# Notebook: a nanobody on the helical face of an SRPBCC domain

## The surface under the binder

The binder covers a mostly nonpolar surface on a bacterial SRPBCC domain-containing protein, where aromatic side chains on helices sit beside loops rich in proline and glycine. Structures and rankings alike were computed, not measured, so whether any of these designs really binds is unknown. Each round made one or more substitutions in the working design, the best version so far, and compared the result with it.

Target sequence: MATLHHQVWIDAPVEKVYAALSSAEGLGQWWAPHTTSETDEGLVLSHSPGPAHGDVQMKVLERTPHRRIEWEIISTHPASSPASAWTGTRIVFELATLPSPGHWLGMDNAGQPMTVLNFRHAGWNEDSEFLGFCNYAWGVTLDMLRQWCESKD

Starting nanobody: QVQLQESGGGLVQPGGSLRLSCAASGLNPRDNDMGWFRQAPGKEREFVAMIYLLIGTTDYADSVKGRFTISRDNGKNTVYLQMDSLKPEDTAVYYCAAMVINPSGYTYNDKFASWGQGTQVTVSS

The predicted pose of the binder on its target:
Amino acid sequence: MATLHHQVWIDAPVEKVYAALSSAEGLGQWWAPHTTSETDEGLVLSHSPGPAHGDVQMKVLERTPHRRIEWEIISTHPASSPASAWTGTRIVFELATLPSPGHWLGMDNAGQPMTVLNFRHAGWNEDSEFLGFCNYAWGVTLDMLRQWCESKD
Amino acid sequence: QVQLQESGGGLVQPGGSLRLSCAASGLNPRDNDMGWFRQAPGKEREFVAMIYLLIGTTDYADSVKGRFTISRDNGKNTVYLQMDSLKPEDTAVYYCAAMVINPSGYTYNDKFASWGQGTQVTVSS
């Protein structure tokens, strides 16, 4: 069993980072369009990983404001899809606020706290052909989250 | 700035073959997957084929499996669509797309994709 780890330093308030993670609208700003459904098993977020892949369905296990989000992947997918490796895995976002390191890091948020995101995607089969790809792709995707959160819009 | 240039379209008889090419510039091939979509008159644009450039995995719409093959040119930002056993139903404008890679697959909405101008494929006797 393997866990993917990413740490992202985001020059934005924790409230903005949390808002980007905690709703389908927020996720659509940096990752992919999502929809929300309320089911007997709880709140489920869904997005399409591609036209032949079926929807990724993520059961929301935790949404602690400004601190932590956890999802469990409950969908299954064709073996050719990278999403096939996700079934039963967990995605965790943990947020911390740090005093502004502003000008010495070259960040344009002087005097404002910054956010450190500790990301995990846990429960992987260590031998999955998609483990390395997903690790790289999460790095790209989480940088898009950083860019969105740091934008003035 | 990402630019995508399709070529290789044309008129072909049923049962014939065509090979489409798409040259990409202004993108990082490690951060983008590439694929082909098509749009027939009066219809929505539909997925045809995808190649994940980093790992080389391919995916196809059911309507083209076994007839179409997507491939890439090693060392160039170019992908190909080999279309065999063409049918009149394959008549469409074919678009090349570059989509930012996604850890669960790919996204093909306008926010996360770049599109070429399209190349016409006409299958007619």
């Amino acid at each position: 069993m393997a866990t993917l780890h990413h740490q992202v330093w985001i020059d934005a308030p924790v409230e903005k980072v949390y808002a980007a993670l905690s709703s389908a609208e927020g996720l659509g700003q940096w990752w992919a369009p999502h929809t929300t459904s309320e089911t007997d098993e709880g709140l489920v977020l869904s997005h399409s990983p591609g036209p032949a892949h079926g929807d990724v369905q993520m059961k929301v296990l935790e949404r602690t404001p400004h601190r932590r989000i956890e999802w469990e992947i409950i969908s299954t997918h064709p073996a050719s899809s990278p999403a096939s490796a996700w079934t039963g895995t967990r995605i965790v976002f943990e947020l911390a606020t740090l005093p502004s390191p502003g000008h010495w890091l070259g960040m344009d948020n002087a005097g404002q706290p910054m956010t450190v995101l500790n990301f995990r995607h846990a429960g992987w089969n260590e031998d999955s052909e998609f483990l390395g790809f997903c690790n790289y792709a999460w790095g790209v995707t989480l940088d898009m989250l950083r860019q969105w959160c740091e934008s003035k819009d | 700035q990402v630019q995508l240039q399709e070529s290789g379209g044309g008129l072909v008889q049923p049962g014939g073959s065509l090979r489409l090419s798409c040259a990409a510039s202004g993108l990082n091939p490690r951060d983008n997957d590439m694929g082909w979509f098509r749009q027939a008159p009066g219809k929505e644009r539909e997925f045809v084929a995808m190649i994940y450039l980093l790992i080389g995995t391919t995916d196809y719409a059911d309507s083209v499996k076994g007839r179409f093959t997507i491939s890439r040119d090693n060392g160039k930002n170019t992908v190909y669509l080999q279309m065999d056993s063409l049918k009149p139903e394959d008549t469409a404008v074919y678009y090349c797309a570059a989509m930012v890679i996604n850890p669960s697959g790919y996204t093909y909405n306008d926010k996360f994709a770049s599109w070429g101008q399209g190349t016409q494929v006409t299958v007619s006797s």

Numbering is sequential along each chain, not an antibody scheme. On the target, one helical patch holds F133, Y136, A137, W138, V140, T141 and M144, with W86 close by. Around it lie Q29, W30 and W31, the A32 and P33 loop, and a stretch from H47 to H53 that includes P49, G50 and P51. In the starting model, the binder's CDR3 (residues 101 to 112) made most of the contacts. CDR2 added L54, I55 and D59, and CDR1 added D31.

## CDR3 from I101 to Y106, with D59 alongside

Round 1 paired I to V at position 101 with Y to R at position 106. The binder's I101 touched the target's Y136, A137 and V140. Y106 lay against G50 and P51 and shared a backbone-to-backbone hydrogen bond with P49. The double variant of the binder was predicted to lose affinity, so the working design stayed as it was. V101 kept A137 and V140 but not Y136, while R106 kept only the backbone bond. Less nonpolar contact is a plausible reason, though the two changes cannot be separated.

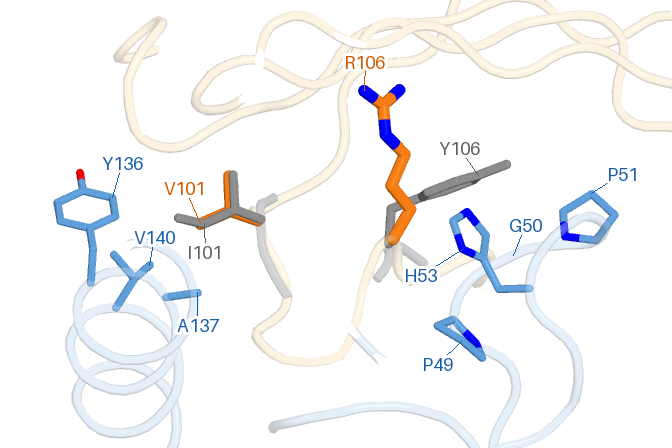
Close-up of I101V and Y106R near the target's P49, G50, P51, Y136, A137 and V140, with the old side chains gray, the new ones orange and the target's residues blue. Each close-up shows one of several predicted models, with close polar atoms joined by dashes; the text counts only contacts that most of the models share.

Round 2 tried P to V at position 103. This CDR3 proline sat among the target's W86, A137, W138 and T141. According to the structural model, the substitution left predicted binding about unchanged, and it was not carried forward. V103 held all four neighbors, added W31 and C134, and gained a hydrogen bond from its own backbone to T141. Nearby, D59 and N102 picked up bonds to the target's backbone, while Y108 lost P51. The contacts do not explain why these additions brought no predicted gain.

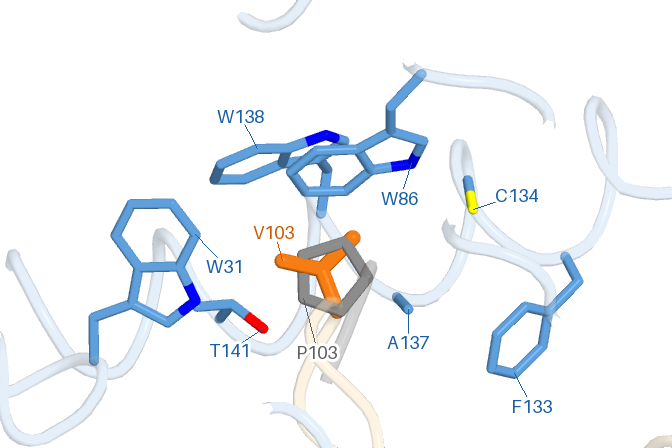
Close-up of P103V with the target's W31, W86, C134, A137, W138 and T141.

Round 3 combined D to F at position 59 with Y to F at position 106. D59, in CDR2, had a hydrogen bond to the target's H53; Y106 had the contacts described in round 1. With both changes, binding was predicted to come out about equal to the working design, which was kept. F59 gave up the hydrogen bond but lay against H53, S80 and S81. F106 still covered G50 and P51, and its backbone now bonded with G50 as well as P49. New aromatic contact at position 59 may have offset the lost polar one.

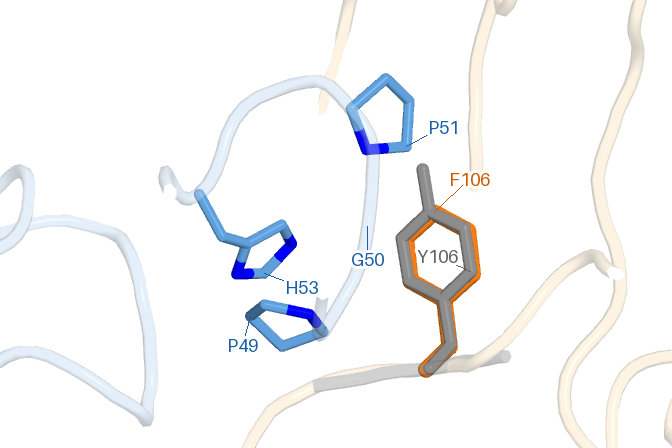
Close-up of Y106F with the target's P49, G50, P51 and H53.

## G105 and its neighbors

Round 4 changed G to K at position 105. The glycine, in the middle of CDR3, made only slight contact with the target's P49. The lysine variant of the binder was predicted to lose a great deal of affinity, and it was dropped. K105 reached P82 and F133, and the neighboring P103, S104 and Y106 each gained a contact, yet none of this rescued the prediction. Glycine has no side chain, so there may be little room here for one.

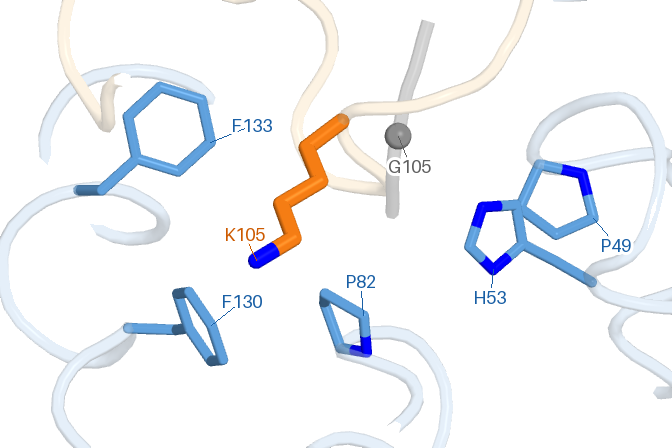
Close-up of G105K with the target's P49, P82, F130 and F133.

Round 5 replaced Y with F at position 108, where the tyrosine rested on G50 and P51. According to the structural model, this left predicted binding about unchanged, and the tyrosine stayed. F108 had no lasting contact with the target, while T107 next to it gained a hydrogen bond to the backbone of S48. The tyrosine's contact with the loop probably contributed little, or the new bond made up for it.

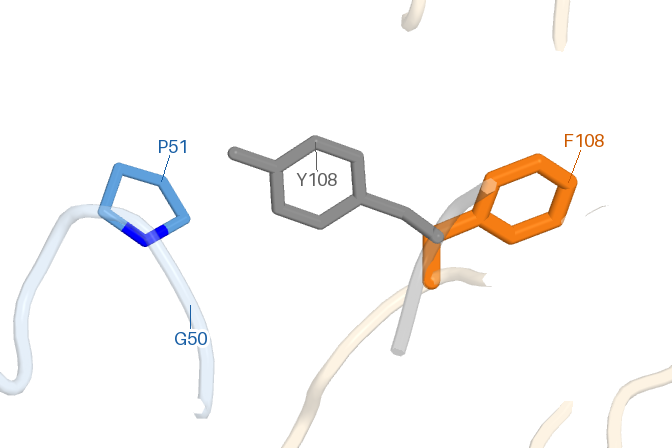
Close-up of Y108F with the target's G50 and P51.

Round 6 put aspartate at two adjacent positions, G to D at 105 and Y to D at 106. As before, G105 hardly met the target, while Y106 covered G50 and P51 and bonded with P49 through its backbone. With the pair in place, binding was predicted to come out far weaker than for the working design, which was retained. The model could not place either new side chain reliably, so no contacts can be assigned. Two added negative charges beside a largely nonpolar loop may be part of the reason, but their shares are unknown.

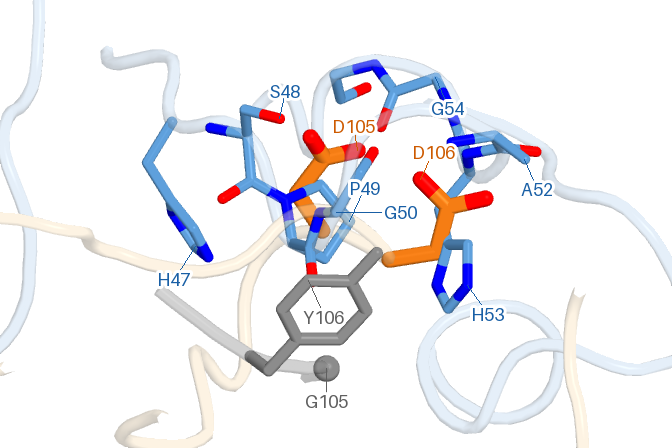
Close-up of G105D and Y106D laid onto the earlier design's pose, near the target's P49, G50 and H53.

## CDR2 at F133 and CDR3 at Y136

Round 7 changed I to L at position 55. This CDR2 isoleucine touched the target's F133. The leucine variant of the binder was predicted to gain affinity and became the working design. L55 kept F133 and also reached P82. Elsewhere, Y106 gained a backbone-to-backbone bond with G50, and T107 gained a hydrogen bond to the backbone of S48. Leucine is as nonpolar as isoleucine but branches differently, which may have let it cover more of the nonpolar surface.

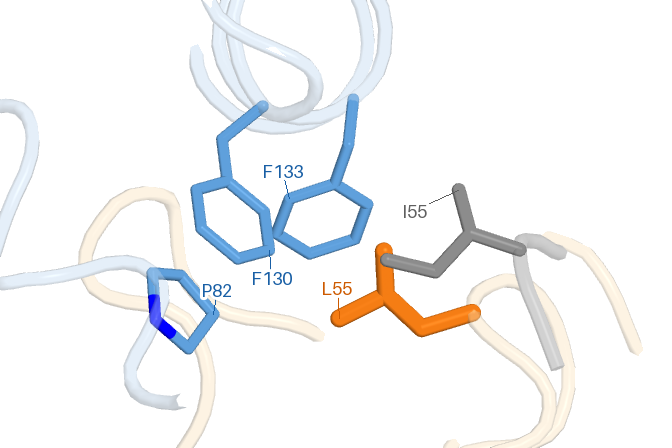
Close-up of I55L with the target's P82, F130 and F133.

Round 8 returned to position 101, this time with I to R. The isoleucine still lay on Y136, A137 and V140. According to the structural model, the change sharply decreased predicted binding, and the isoleucine stayed. R101 turned up against F133 and lost all three former neighbors. D31 lost its hydrogen bond to Y136, and N102 lost its bond to W31. A charged side chain probably suits this nonpolar patch poorly.

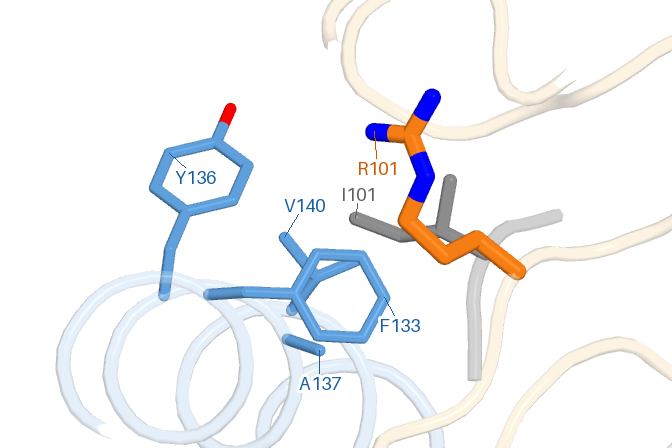
Close-up of I101R with the target's F133, Y136, A137 and V140.

## The A32 and S48 side of CDR3

Round 9 made three substitutions: D to Q at position 59, G to I at 105 and T to K at 107. D59 held H53 by a hydrogen bond, and G105 grazed P82. T107 touched A32 and S48 and bonded to the backbone of S48. With all three, binding was predicted to come out far weaker than for the working design, which was kept. None of the new side chains could be placed with confidence, so the model gives no contact-level explanation and no way to divide the blame.

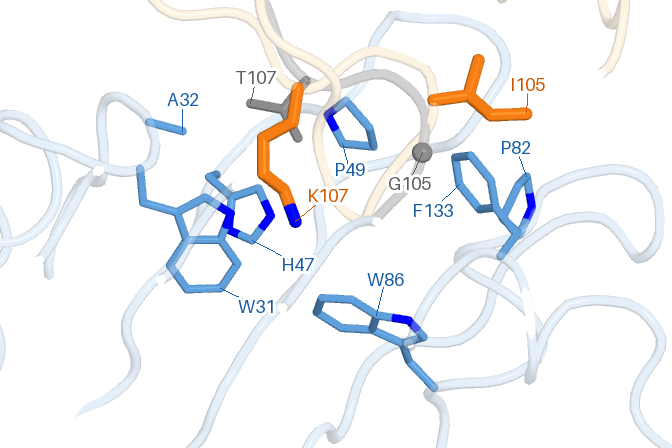
Close-up of G105I and T107K near the target's A32, H47, P49, P82 and F133.

Round 10 combined T to V at position 107 with F to L at position 112. T107 had the contacts just described, and F112, near the end of CDR3, lay across Q29, W30 and M144. This double variant of the binder was predicted to gain affinity and became the working design. V107 kept A32 but lost S48, and L112 kept only W30. In exchange, the backbone of I101 bonded to T141, and N109 bonded to the backbone of G28; F47 lost P51. A nonpolar valine may suit A32 better than threonine did, but the contacts do not settle which change mattered.

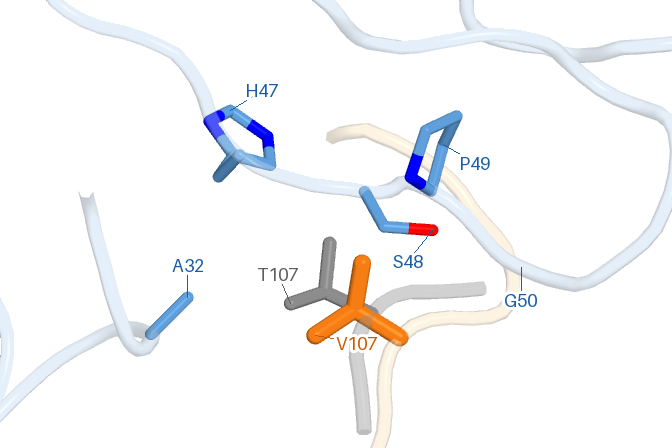
Close-up of T107V with the target's A32, H47, S48 and P49.

## CDR1 and CDR2 beside Y136

Round 11 paired N to L at position 28 with L to K at position 55. N28, in CDR1, scarcely met Y136, whereas L55 covered P82 and F133. According to the structural model, the pair left predicted binding about unchanged, and it was not adopted. L28 found no lasting contact. K55 gave up its nonpolar neighbors and formed a salt bridge with the target's E129. R30 gained a hydrogen bond to Y136, while L54 moved from Y136 to P82. The attraction between opposite charges may have paid for the nonpolar contact lost at position 55.

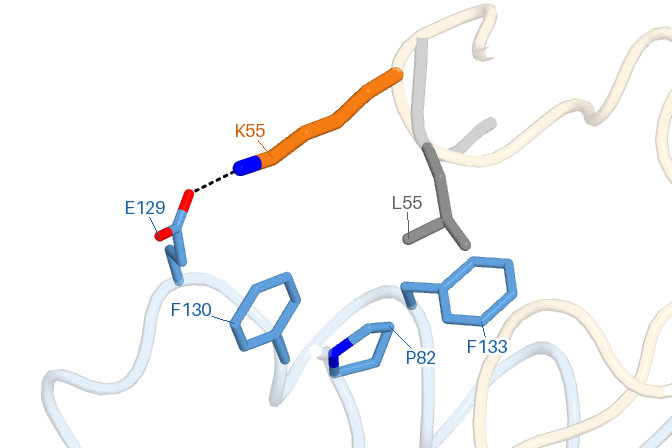
Close-up of L55K with the target's P82, E129, F130 and F133.

Round 12 changed R to S at position 30 and V to D at position 107. R30, in CDR1, lay on Y136, and V107 lay on A32. With the two together, binding was predicted to come out far weaker than for the working design, which was kept. S30 lost touch with the target, and D107 only grazed A52 and H53. D31 lost its contacts with Y136 and V140, and L55 lost P82. Replacing a nonpolar side chain with a charged one and shortening the arginine may both have hurt; the round cannot separate them.

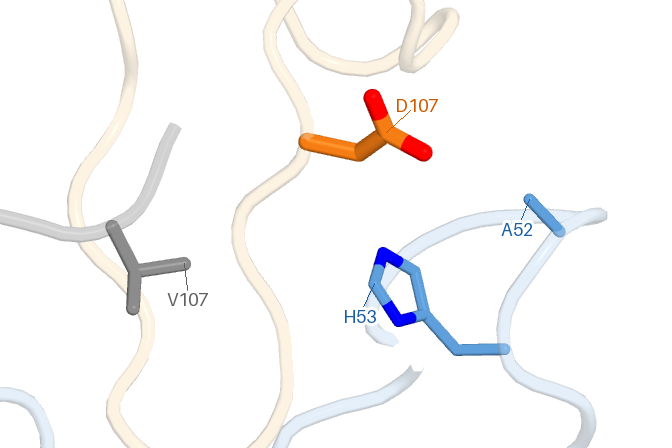
Close-up of V107D with the old binder laid onto the new pose, near the target's A52 and H53.

## CDR3 from V100 to K111

Round 13 tried Y to E at position 106. In the working design, the tyrosine lay against H53 and P82 and kept its backbone bond with P49. The glutamate variant of the binder was predicted to lose affinity, and the tyrosine stayed. E106 kept the backbone bond and gained a side-chain hydrogen bond to H53, but it no longer met P82. L54 lost Y136, and P103 lost W31. The new polar contact perhaps did not repay the nonpolar contact given up.

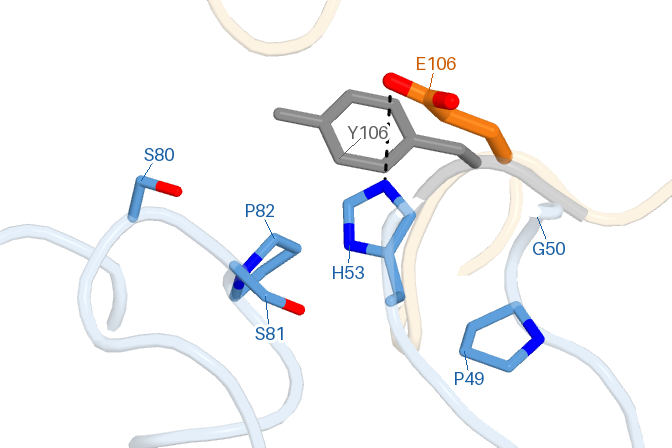
Close-up of Y106E with the target's P49, H53 and P82.

Round 14 changed N to Y at position 109. The asparagine touched P33 and held the backbone of G28 through its side chain. According to the structural model, the substitution decreased predicted binding, so the asparagine remained. Y109 covered A32 and P33 but had no bond to G28, and P103 again lost W31. The larger ring probably did not replace what the hydrogen bond had supplied.

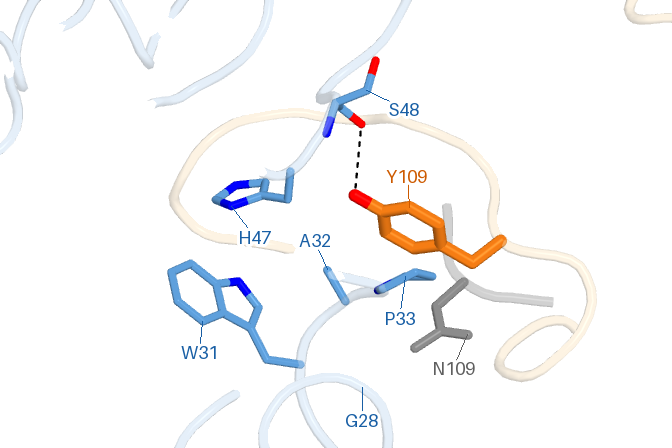
Close-up of N109Y with the target's G28, A32 and P33.

Round 15 joined V to P at position 100, Y to E at 106 and K to R at 111. V100 touched M144, Y106 had the contacts listed in round 13, and K111 barely met G28. With all three, binding was predicted to come out stronger than for the working design, and the triple variant replaced it. P100 kept M144, E106 again bonded to H53, and R111 both touched Q29 and hydrogen-bonded to it. N102 gained a bond to the backbone of W31, while P103 lost W31. Since E106 alone had been predicted to weaken binding, the gain probably depended on P100, R111 or both.

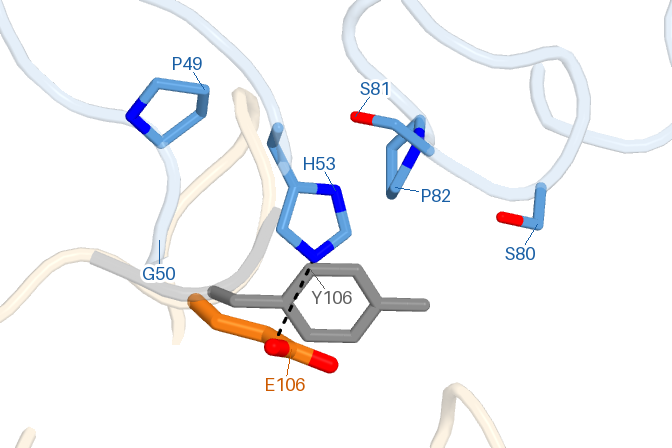
Close-up of Y106E, as made alongside V100P and K111R, with the target's P49, H53 and P82.

## The complete interface

The round 15 design was the best overall, and its predicted binding was far stronger than the starting design's. It carries L55, P100, E106, V107, R111 and L112.

Final nanobody: QVQLQESGGGLVQPGGSLRLSCAASGLNPRDNDMGWFRQAPGKEREFVAMIYLLLGTTDYADSVKGRFTISRDNGKNTVYLQMDSLKPEDTAVYYCAAMPINPSGEVYNDRLASWGQGTQVTVSS

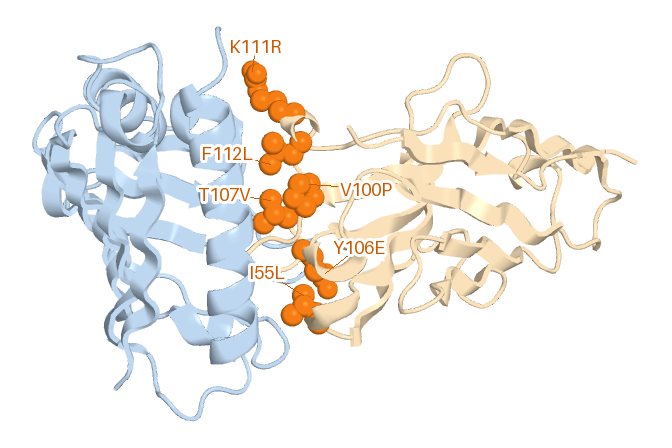
The whole final complex, with the target pale blue, the binder pale orange and the side chains that differ from the start shown as orange spheres.

## What this target wants from a binder

The predictions favor a nonpolar center. Position 101 should stay isoleucine: arginine was predicted to be far worse, and valine was worse in a pair. Position 55 suits leucine against P82 and F133; lysine held level only in a pair, with a salt bridge to E129. Position 103 accepts proline or valine among W86, A137, W138 and T141.

Around that center, small and polar features seem to matter. G105 is best left alone, since every replacement came with a much weaker prediction, though only lysine was tested by itself. N109 appears worth keeping for its bond to G28. Valine at 107 looks suitable beside A32, while lysine and aspartate there appeared only in combinations that fared far worse. D31, N102 and S104 were never changed, but their hydrogen bonds to Y136, W31 and H47 are in the final model and are sensible to preserve.

Position 106 depends on its surroundings. Phenylalanine held level alongside F59, glutamate looked worse alone but was part of the final gain, and arginine and aspartate appeared only in weaker combinations. Arginine at 111, reaching Q29, is a reasonable partner for that glutamate, although its own effect was never isolated. Above all, the predictions advise against putting a charge into the nonpolar patch around Y136, A137 and V140, or a side chain where G105 sits.